# Nanobody design against a bacterial RidA family protein

Target, a bacterial RidA family protein: MRREKVSSPSPWEHQYAYCRARRVGPMVFVAGTVAVDESGQVVGAGDVAEQARFIFRKIAAALRQCDAELADVVRTRMYLRDISQLDAVGAVHAEVFRDIVPVATGVEVSGLAGEGVDIEIEVDAVVSADPVFG

Starting nanobody (numbered sequentially, not by an antibody scheme): QVQLVESGGGLVQAGGSLRLSCAASGFTFSNSAMAWYRQAPGKEREWVAAIDLKTGITRYADSVKGRFTISRDNAKNTVYLQMNSLKPEDTAVYYCNVAPYPHWDSDGAYWGQGTQVTVSA

Folding the sequences together gives this model.
């Protein structure tokens, strides 16, 4: 069975023993992702829709390292600082997943690490040439 | 502007000791994670040790456990790598890096210029 991990140079990954993404056979799991660029700056501060768009670009890049694409996503989980922003995030989700239609969760959380981070997203993907895994 | 300056590299005999320093500026030191990596000629950069600068909790690569110690001085915004029982296989350019944002999805890591460590037989 295919088993891979995608790591970044972040000291956090080694500190707390996690990775960016894992692939196990056809299944790909992408870690919680926020709108922080490679320089450590928040992209889209004060604009949750811009943050979500950046996050999905980061998730797409992580999926490609596992030979997967956004089209393979079957589940999204979105953790918001402020649930009143759910419709704004939902509009971005619709743009990205129009023909993919994953199951989705959007909820408010009591905290997200880091100033300026308004949303965190994780996804699960399944890479299959046959819907019955055949 | 995030800046990291490594120092303390040099030539040392096998079995010897060396202490590296990484002086940091331009970010909130105590909310960050920092690490040492090394790169030997012709090899990929590999992780050596990491520290959560808020809590002081450390982690080590198996190849250096028991020989190397990462530590911090928050008052000086500096991270250290104490390297004991050095082996020729430890010869490399040593880089410090930082994730200057407290969220675990901080893909941005700033790197220093590196400091050469050479361990002679």
């Amino acid at each position: 069975m295919r088993r891979e991990k995608v790591s970044s140079p972040s000291p956090w990954e080694h500190q707390y023993a996690y990775c960016r993404a894992r692939r196990v056979g056809p299944m790909v799991f992408v870690a919680g992702t926020v709108a922080v660029d490679e320089s450590g700056q928040v992209v889209g501060a004060g604009d949750v829709a811009e943050q979500a768009r950046f996050i999905f670009r980061k998730i797409a890049a992580a999926l490609r390292q596992c030979d997967a694409e956004l089209a393979d996503v079957v589940r999204t989980r979105m953790y918001l600082r402020d649930i009143s922003q759910l419709d704004a995030v939902g509009a971005v989700h619709a743009e990205v997943f129009r023909d993919i239609v994953p199951v989705a969760t959007g909820v408010e959380v009591s905290g997200l690490a880091g100033e300026g981070v308004d949303i965190e997203i994780e996804v699960d993907a399944v890479v299959s040439a046959d819907p019955v895994f055949g | 502007q995030v800046q990291l300056v490594e120092s303390g590299g040099g030539l040392v005999q096998a079995g010897g000791s060396l202490r590296l320093s990484c002086a940091a500026s331009g970010f909130t030191f105590s909310n960050s994670a920092m690490a040492w990596y090394r790169q030997a000629p012709g090899k990929e950069r590999e992780w050596v040790a990491a520290i959560d600068l808020k809590t002081g909790i450390t982690r080590y690569a198996d190849s250096v456990k028991g020989r190397f110690t990462i530590s911090r001085d928050n008052a000086k915004n500096t991270v250290y790598l104490q390297m004991n029982s050095l082996k020729p296989e430890d010869t490399a350019v040593y880089y410090c890096n930082v994730a200057p944002y407290p969220h675990w999805d901080s893909d941005g890591a700033y790197w220093g210029q590196g400091t050469q460590v050479t361990v002679s037989a």

All structures and outcomes here come from model predictions, and none has been measured experimentally.

## Round 1: W104→Y, Y110→F

Swapping W104→Y and Y110→F in CDR3 leaves predicted affinity about the same. Y104 lies against target W12, Y16 and Y18 as the tryptophan does, suggesting that a smaller aromatic ring can serve here. F110 still rests on target S39 but has no hydroxyl to hydrogen-bond with its backbone. The starting design remains the current lead.

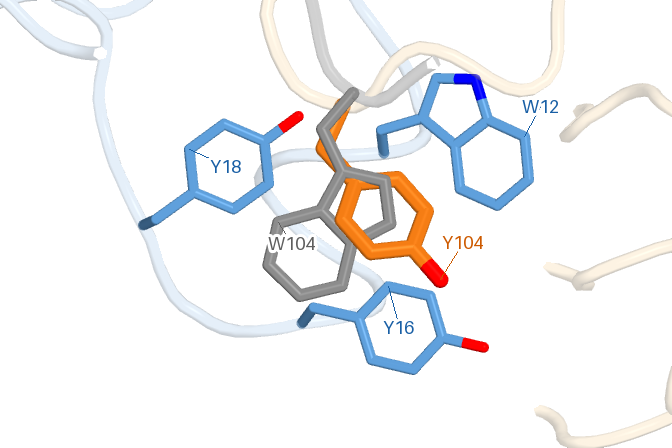
W104→Y beside target W12, Y16 and Y18, with the old side chain gray, the new one orange and target residues blue. Throughout, dashed lines are the polar contacts of just the one model drawn; the text goes by what most predictions agree on, which may be fewer bonds.

## Round 2: N31→Y, I57→P, R59→W, P102→A

With N31→Y in CDR1, I57→P and R59→W in CDR2, and P102→A in CDR3, predicted affinity falls sharply. The variant cannot be placed reliably on the target, so its contacts are unknown. In the current lead, both the I57 backbone and R59 hydrogen-bond with target Q15. Proline lacks a backbone NH and tryptophan cannot mimic arginine, so disruption here is plausible. The swaps are discarded.

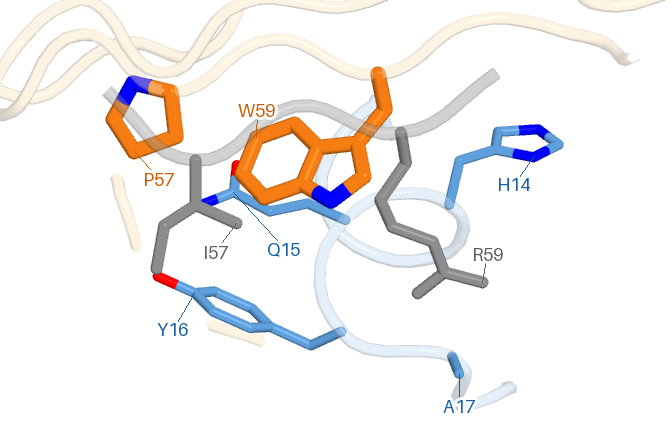
R59→W and I57→P near target H14, Q15, Y16 and A17.

## Round 3: P100→K, Y101→E, W104→F, A109→V

The CDR3 swaps P100→K, Y101→E, W104→F and A109→V give a better predicted binder. V109 moves from target P9 to S10 and forms a backbone hydrogen bond with target E38. F104 keeps target Y16 and Y18 but leaves W12, which binder A99 and P102 now engage. E101 gives up the tyrosine's packing on target V36, V42 and V117, and K100 only grazes the target.

The loop may simply sit better, though no single swap can be credited. All four are carried into the new lead.

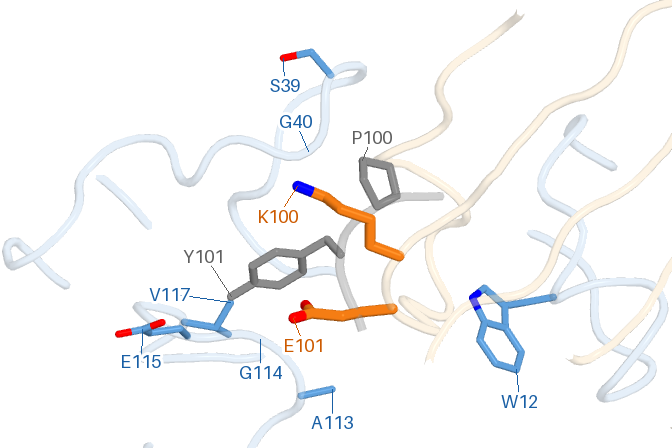
Y101→E and P100→K with target W12, S39, G40, A113, G114, E115 and V117.

## Round 4: N31→T, T58→A, H103→Y

Predicted affinity increases with N31→T, T58→A and H103→Y. Y103 keeps the histidine's backbone hydrogen bond to target Y18 and its packing on V34 and V36, and also reaches target A113 and G114. Fuller coverage of this nonpolar patch is the likeliest explanation, since T31 and A58 have little or no contact, although the swap is not tested alone. This variant becomes the current lead.

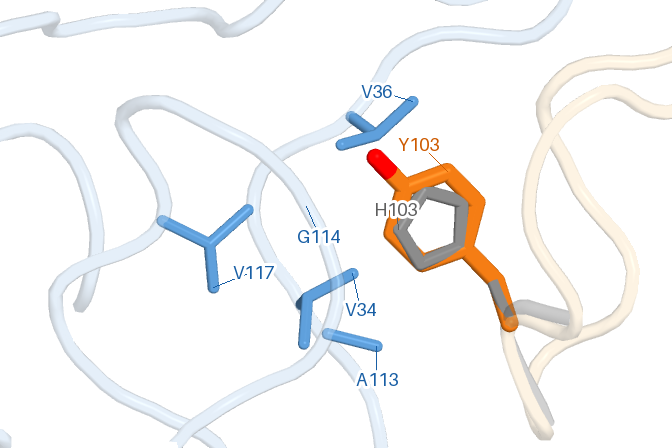
H103→Y among target V34, V36, A113, G114 and V117.

## Round 5: I51→V, Y103→F, D107→G

Together, I51→V, Y103→F and D107→G make no appreciable difference to predicted binding. The CDR3 rings trade places: F103 turns toward target Y16 and Y18, while binder F104 takes over target V34 and V36, which may compensate. G107 loses the aspartate's salt bridge with target K58, hinting that this pairing is dispensable. Position 51 stays marginal, and the current lead is retained.

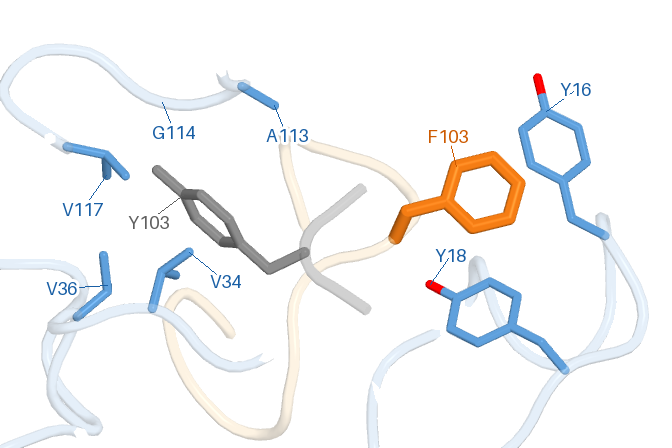
Y103→F with target Y16, Y18, V34, V36, A113, G114 and V117.

## Round 6: N97→T, A99→L, Y103→F

Combining N97→T, A99→L and Y103→F is predicted to weaken binding greatly. The rings trade places much as in round 5, where this was tolerated, so suspicion falls on the other swaps. T97 loses the asparagine's hydrogen bond to the backbone of target P9. L99 packs against target W12 instead of P11, perhaps because it is too large for the alanine's niche. None is kept.

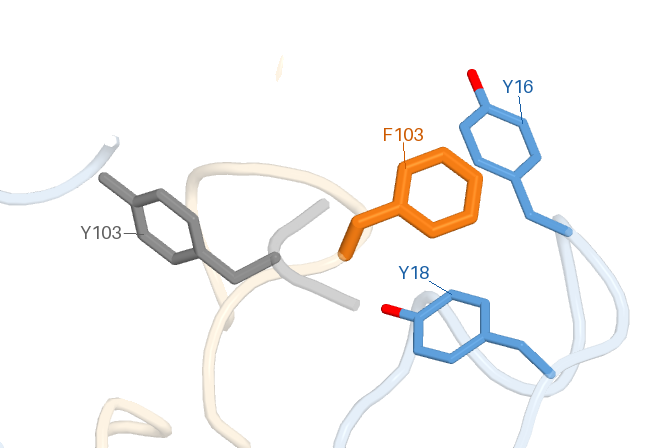
Y103→F near target Y16 and Y18, with the old binder laid onto the new pose.

## Round 7: D52→N, D107→A

The pair D52→N and D107→A is predicted to strengthen binding. In CDR2, N52 still packs against target W12 and Q15, and both its backbone and that of binder A50 gain hydrogen bonds to Q15. A107 settles on target V36, giving up contact with D37 and E38 and the salt bridge to K58. Binder G108 and V109 also lose their backbone bonds to target E38.

Removing a negative charge beside two acidic target residues may help, as may the firmer hold on Q15. Both swaps enter the current lead.

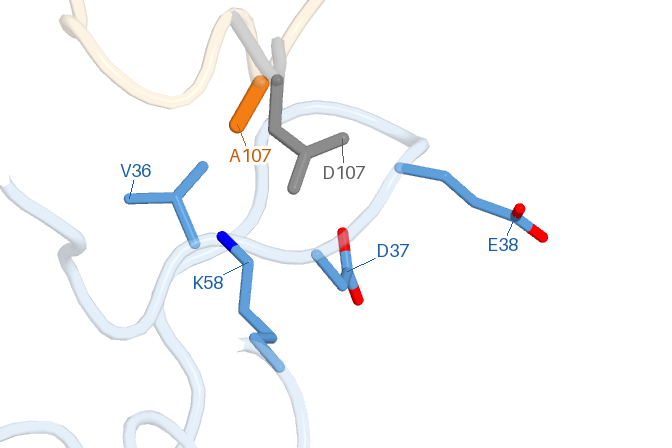
D107→A beside target V36, D37, E38 and K58.

## Round 8: T31→K, S32→G, K100→L, A107→G

The variant with T31→K, S32→G, K100→L and A107→G is a poorer predicted binder. The first three positions have little target contact before or after. G107 lacks the methyl group that rests on target V36, and the hydrogen bonds from binder Y37 to target H14 and binder A50 to target Q15 disappear. Lost packing and looser loops may both contribute. The current lead stands.

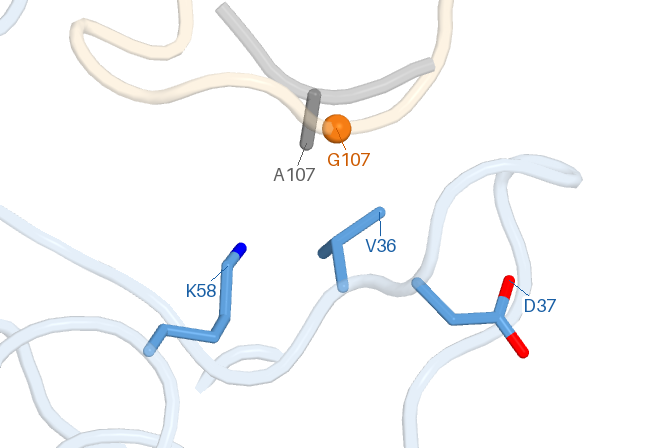
A107→G near target V36, D37 and K58.

## Round 9: N52→T, P102→F, D105→Y

Predicted affinity decreases after N52→T, P102→F and D105→Y. The aspartate packs against target R20 and T33, hydrogen-bonds to the backbone of G32 and V34, and forms a salt bridge with K58. Y105 abandons this network to lie on target V34 and A113. F102 adds contact with target Y18, and T52 still bonds to Q15, but these apparently do not make up for the loss. The swaps are dropped.

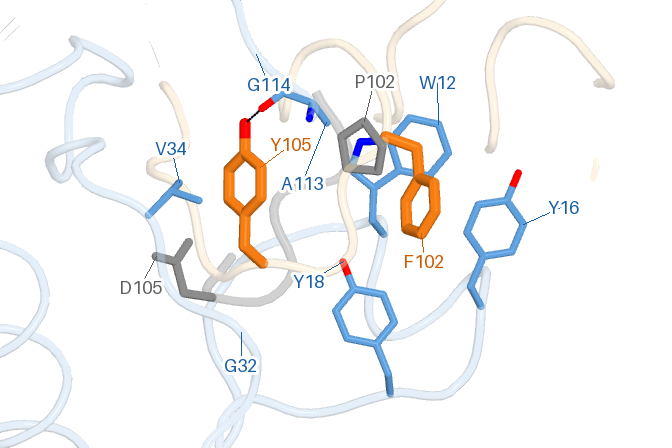
D105→Y and P102→F with target W12, Y16, Y18, G32, V34, A113 and G114.

## Round 10: Y103→V, F104→W

Introducing Y103→V and F104→W is predicted to diminish binding. W104 meets target Y16 and Y18 just as the phenylalanine does. V103 preserves the backbone bond to target Y18 but no longer covers V34, V36, A113 or G114, making the shorter side chain the more probable cause. The current lead is unchanged.

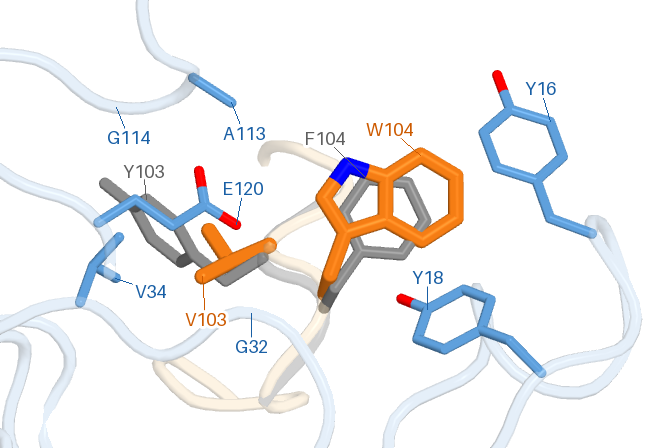
F104→W and Y103→V with target Y16, Y18, G32, V34, A113, G114 and E120.

## Round 11: A35→L, D105→E

A35→L in CDR1 with D105→E yields a far poorer predicted binder, with no dependable binding pose. In the current lead, A35 sits against target P11, where leucine may not fit. Glutamate keeps the charge at 105, but its extra length could upset the network around target V34 and K58. Neither swap is adopted.

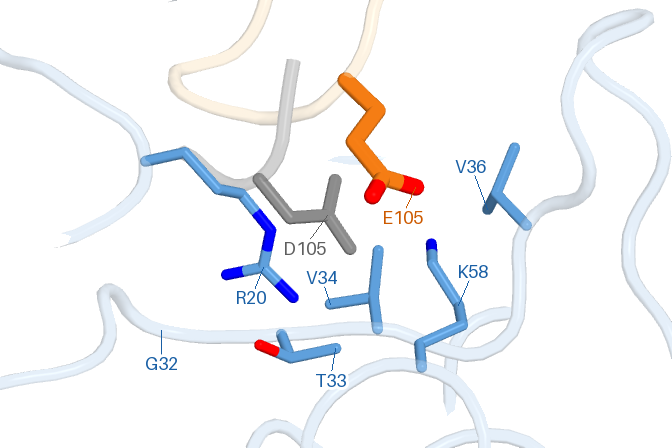
D105→E near target R20, G32, T33, V34, V36 and K58, with the variant laid onto the earlier design's pose.

## Round 12: A35→L, D105→L

When A35→L is paired with D105→L, predicted affinity again falls steeply, and the pose is unresolved. Leucine at 105 cannot form a salt bridge with target K58. However, tyrosine there is less damaging in round 9, which points toward the shared A35→L without proving it responsible. The current lead keeps A35 and D105.

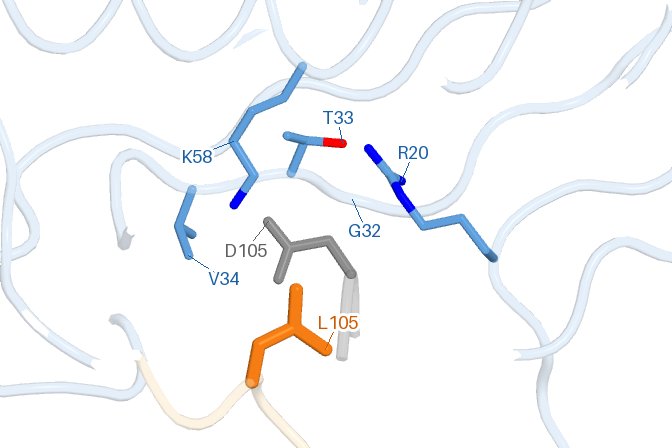
D105→L near target R20, G32, T33, V34 and K58, with the variant laid onto the earlier design's pose.

## Round 13: T31→Q, N52→S, A99→G, V109→A

The swaps T31→Q, N52→S, A99→G and V109→A are predicted to weaken binding. Three shorten a contacting side chain: S52 loses its hold on target W12 and Q15, G99 no longer packs on target P11, and A109 only brushes target S10. Q31 remains peripheral. The accumulated loss of packing probably explains the result, and the variant is set aside.

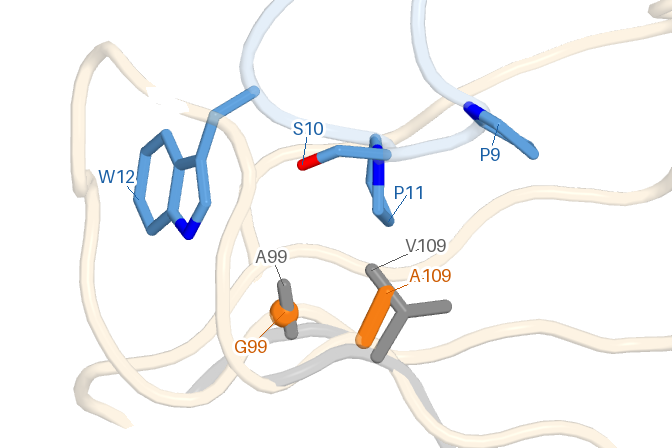
A99→G and V109→A along target P9, S10, P11 and W12.

## Round 14: A33→F, N97→F

With A33→F and N97→F, predicted affinity decreases dramatically, and no credible pose emerges. In the current lead, binder A33 lies against target P11 and W12, and N97 hydrogen-bonds to the backbone of target P9. Two phenyl rings probably overcrowd this region, and F97 cannot make the asparagine's bond. Both swaps are discarded.

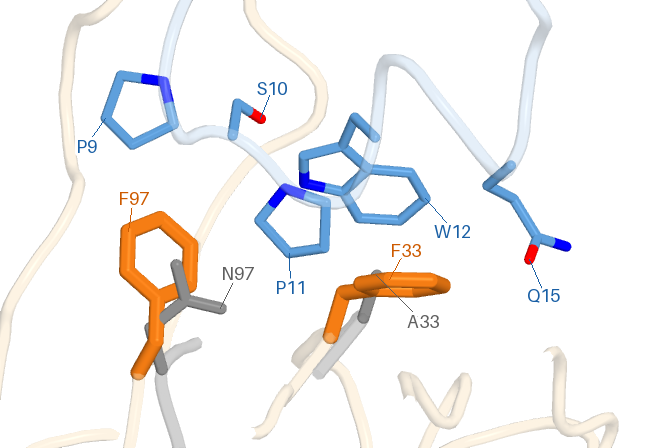
A33→F and N97→F near target P9, S10, P11, W12 and Q15.

## Round 15: A99→P, Y103→L, A107→D, G108→P

Making A99→P, Y103→L, A107→D and G108→P in CDR3 is predicted to diminish binding severely. P99 loses the backbone hydrogen bond to target W12, as expected without an NH. L103 loses the backbone bond to target Y18 and covers only V36 and A113. D107 turns to bond with target S10 and Y18, while P108 lands on V36 and G40. The prolines may force an unfavorable loop shape, and the current lead stays.

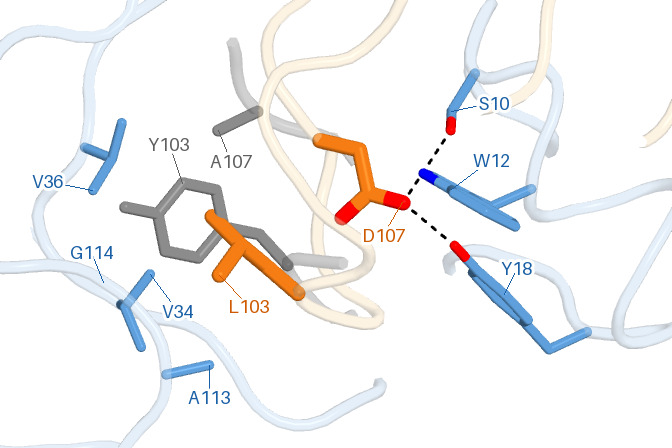
Y103→L and A107→D with target S10, W12, Y18, V34, V36, A113 and G114.

## Round 16: A99→I, P102→M, A107→V

Predicted affinity falls substantially with A99→I, P102→M and A107→V. M102 and V107 touch the same target residues as before, and I99 spreads across target S10, P11 and W12, so their own contacts do not explain the decline. Elsewhere, binder Y37 and E101 lose hydrogen bonds to target P9 and W12, respectively. Bulk at 99 may displace its neighbors, consistent with round 6. Nothing is carried forward.

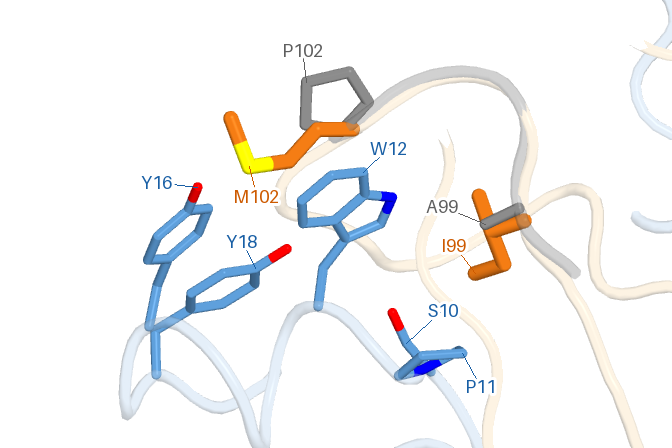
A99→I and P102→M with target S10, P11, W12, Y16 and Y18.

## Round 17: N52→P, I57→F, Y103→N, G108→R

The combination N52→P, I57→F, Y103→N and G108→R is a much poorer predicted binder. P52 loses its packing on target W12 and its backbone bond to Q15, though F57 keeps its own bond to Q15. N103 holds the backbone bond to target Y18 but leaves the nonpolar patch, and R108 reaches target V36 and G40. Simultaneous losses in CDR2 and CDR3 probably account for the outcome. The current lead is retained.

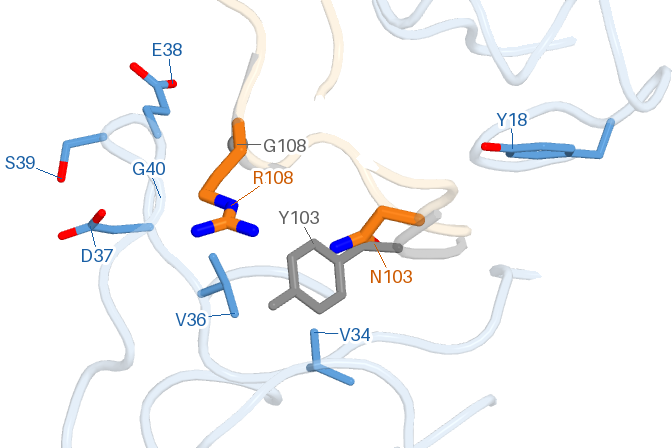
Y103→N and G108→R with target Y18, V34, V36, D37, E38, S39 and G40.

## The final design

The best design comes from round 7. It carries N31→T, D52→N, T58→A, P100→K, Y101→E, H103→Y, W104→F, D107→A and A109→V, has a confidently modelled interface, and is a far better predicted binder than the start.

Final sequence: QVQLVESGGGLVQAGGSLRLSCAASGFTFSTSAMAWYRQAPGKEREWVAAINLKTGIARYADSVKGRFTISRDNAKNTVYLQMNSLKPEDTAVYYCNVAKEPYFDSAGVYWGQGTQVTVSA

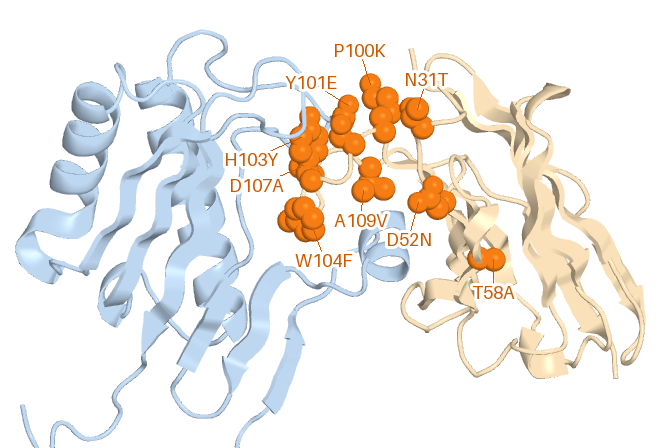
The whole final complex, with the target pale blue, the binder pale orange and side chains that differ from the start as orange spheres.

## What the predictions favor

Because swaps are always tested in groups, these preferences are inferences. Around target P9 to W12, the predictions favor a close fit: alanine at binder positions 33, 35 and 99, a hydrogen-bonding asparagine at 97 and valine at 109. Framework Y37, W47 and W111, never varied, add contacts with target P9 and H14. CDR2 holds target Q15 through backbone bonds from 50, 52 and 57, with asparagine favored at 52.

In CDR3, the predictions favor aromatic rings at both 103 and 104, covering target Y16 and Y18 and the nonpolar patch of V34, V36, A113 and G114. They also favor aspartate at 105, paired with target K58, and a small, uncharged alanine at 107 against target V36.

The changes to avoid are added bulk beside target P11, non-aromatic residues at 103, prolines where the backbone hydrogen-bonds to the target, and trimming side chains that already pack against it.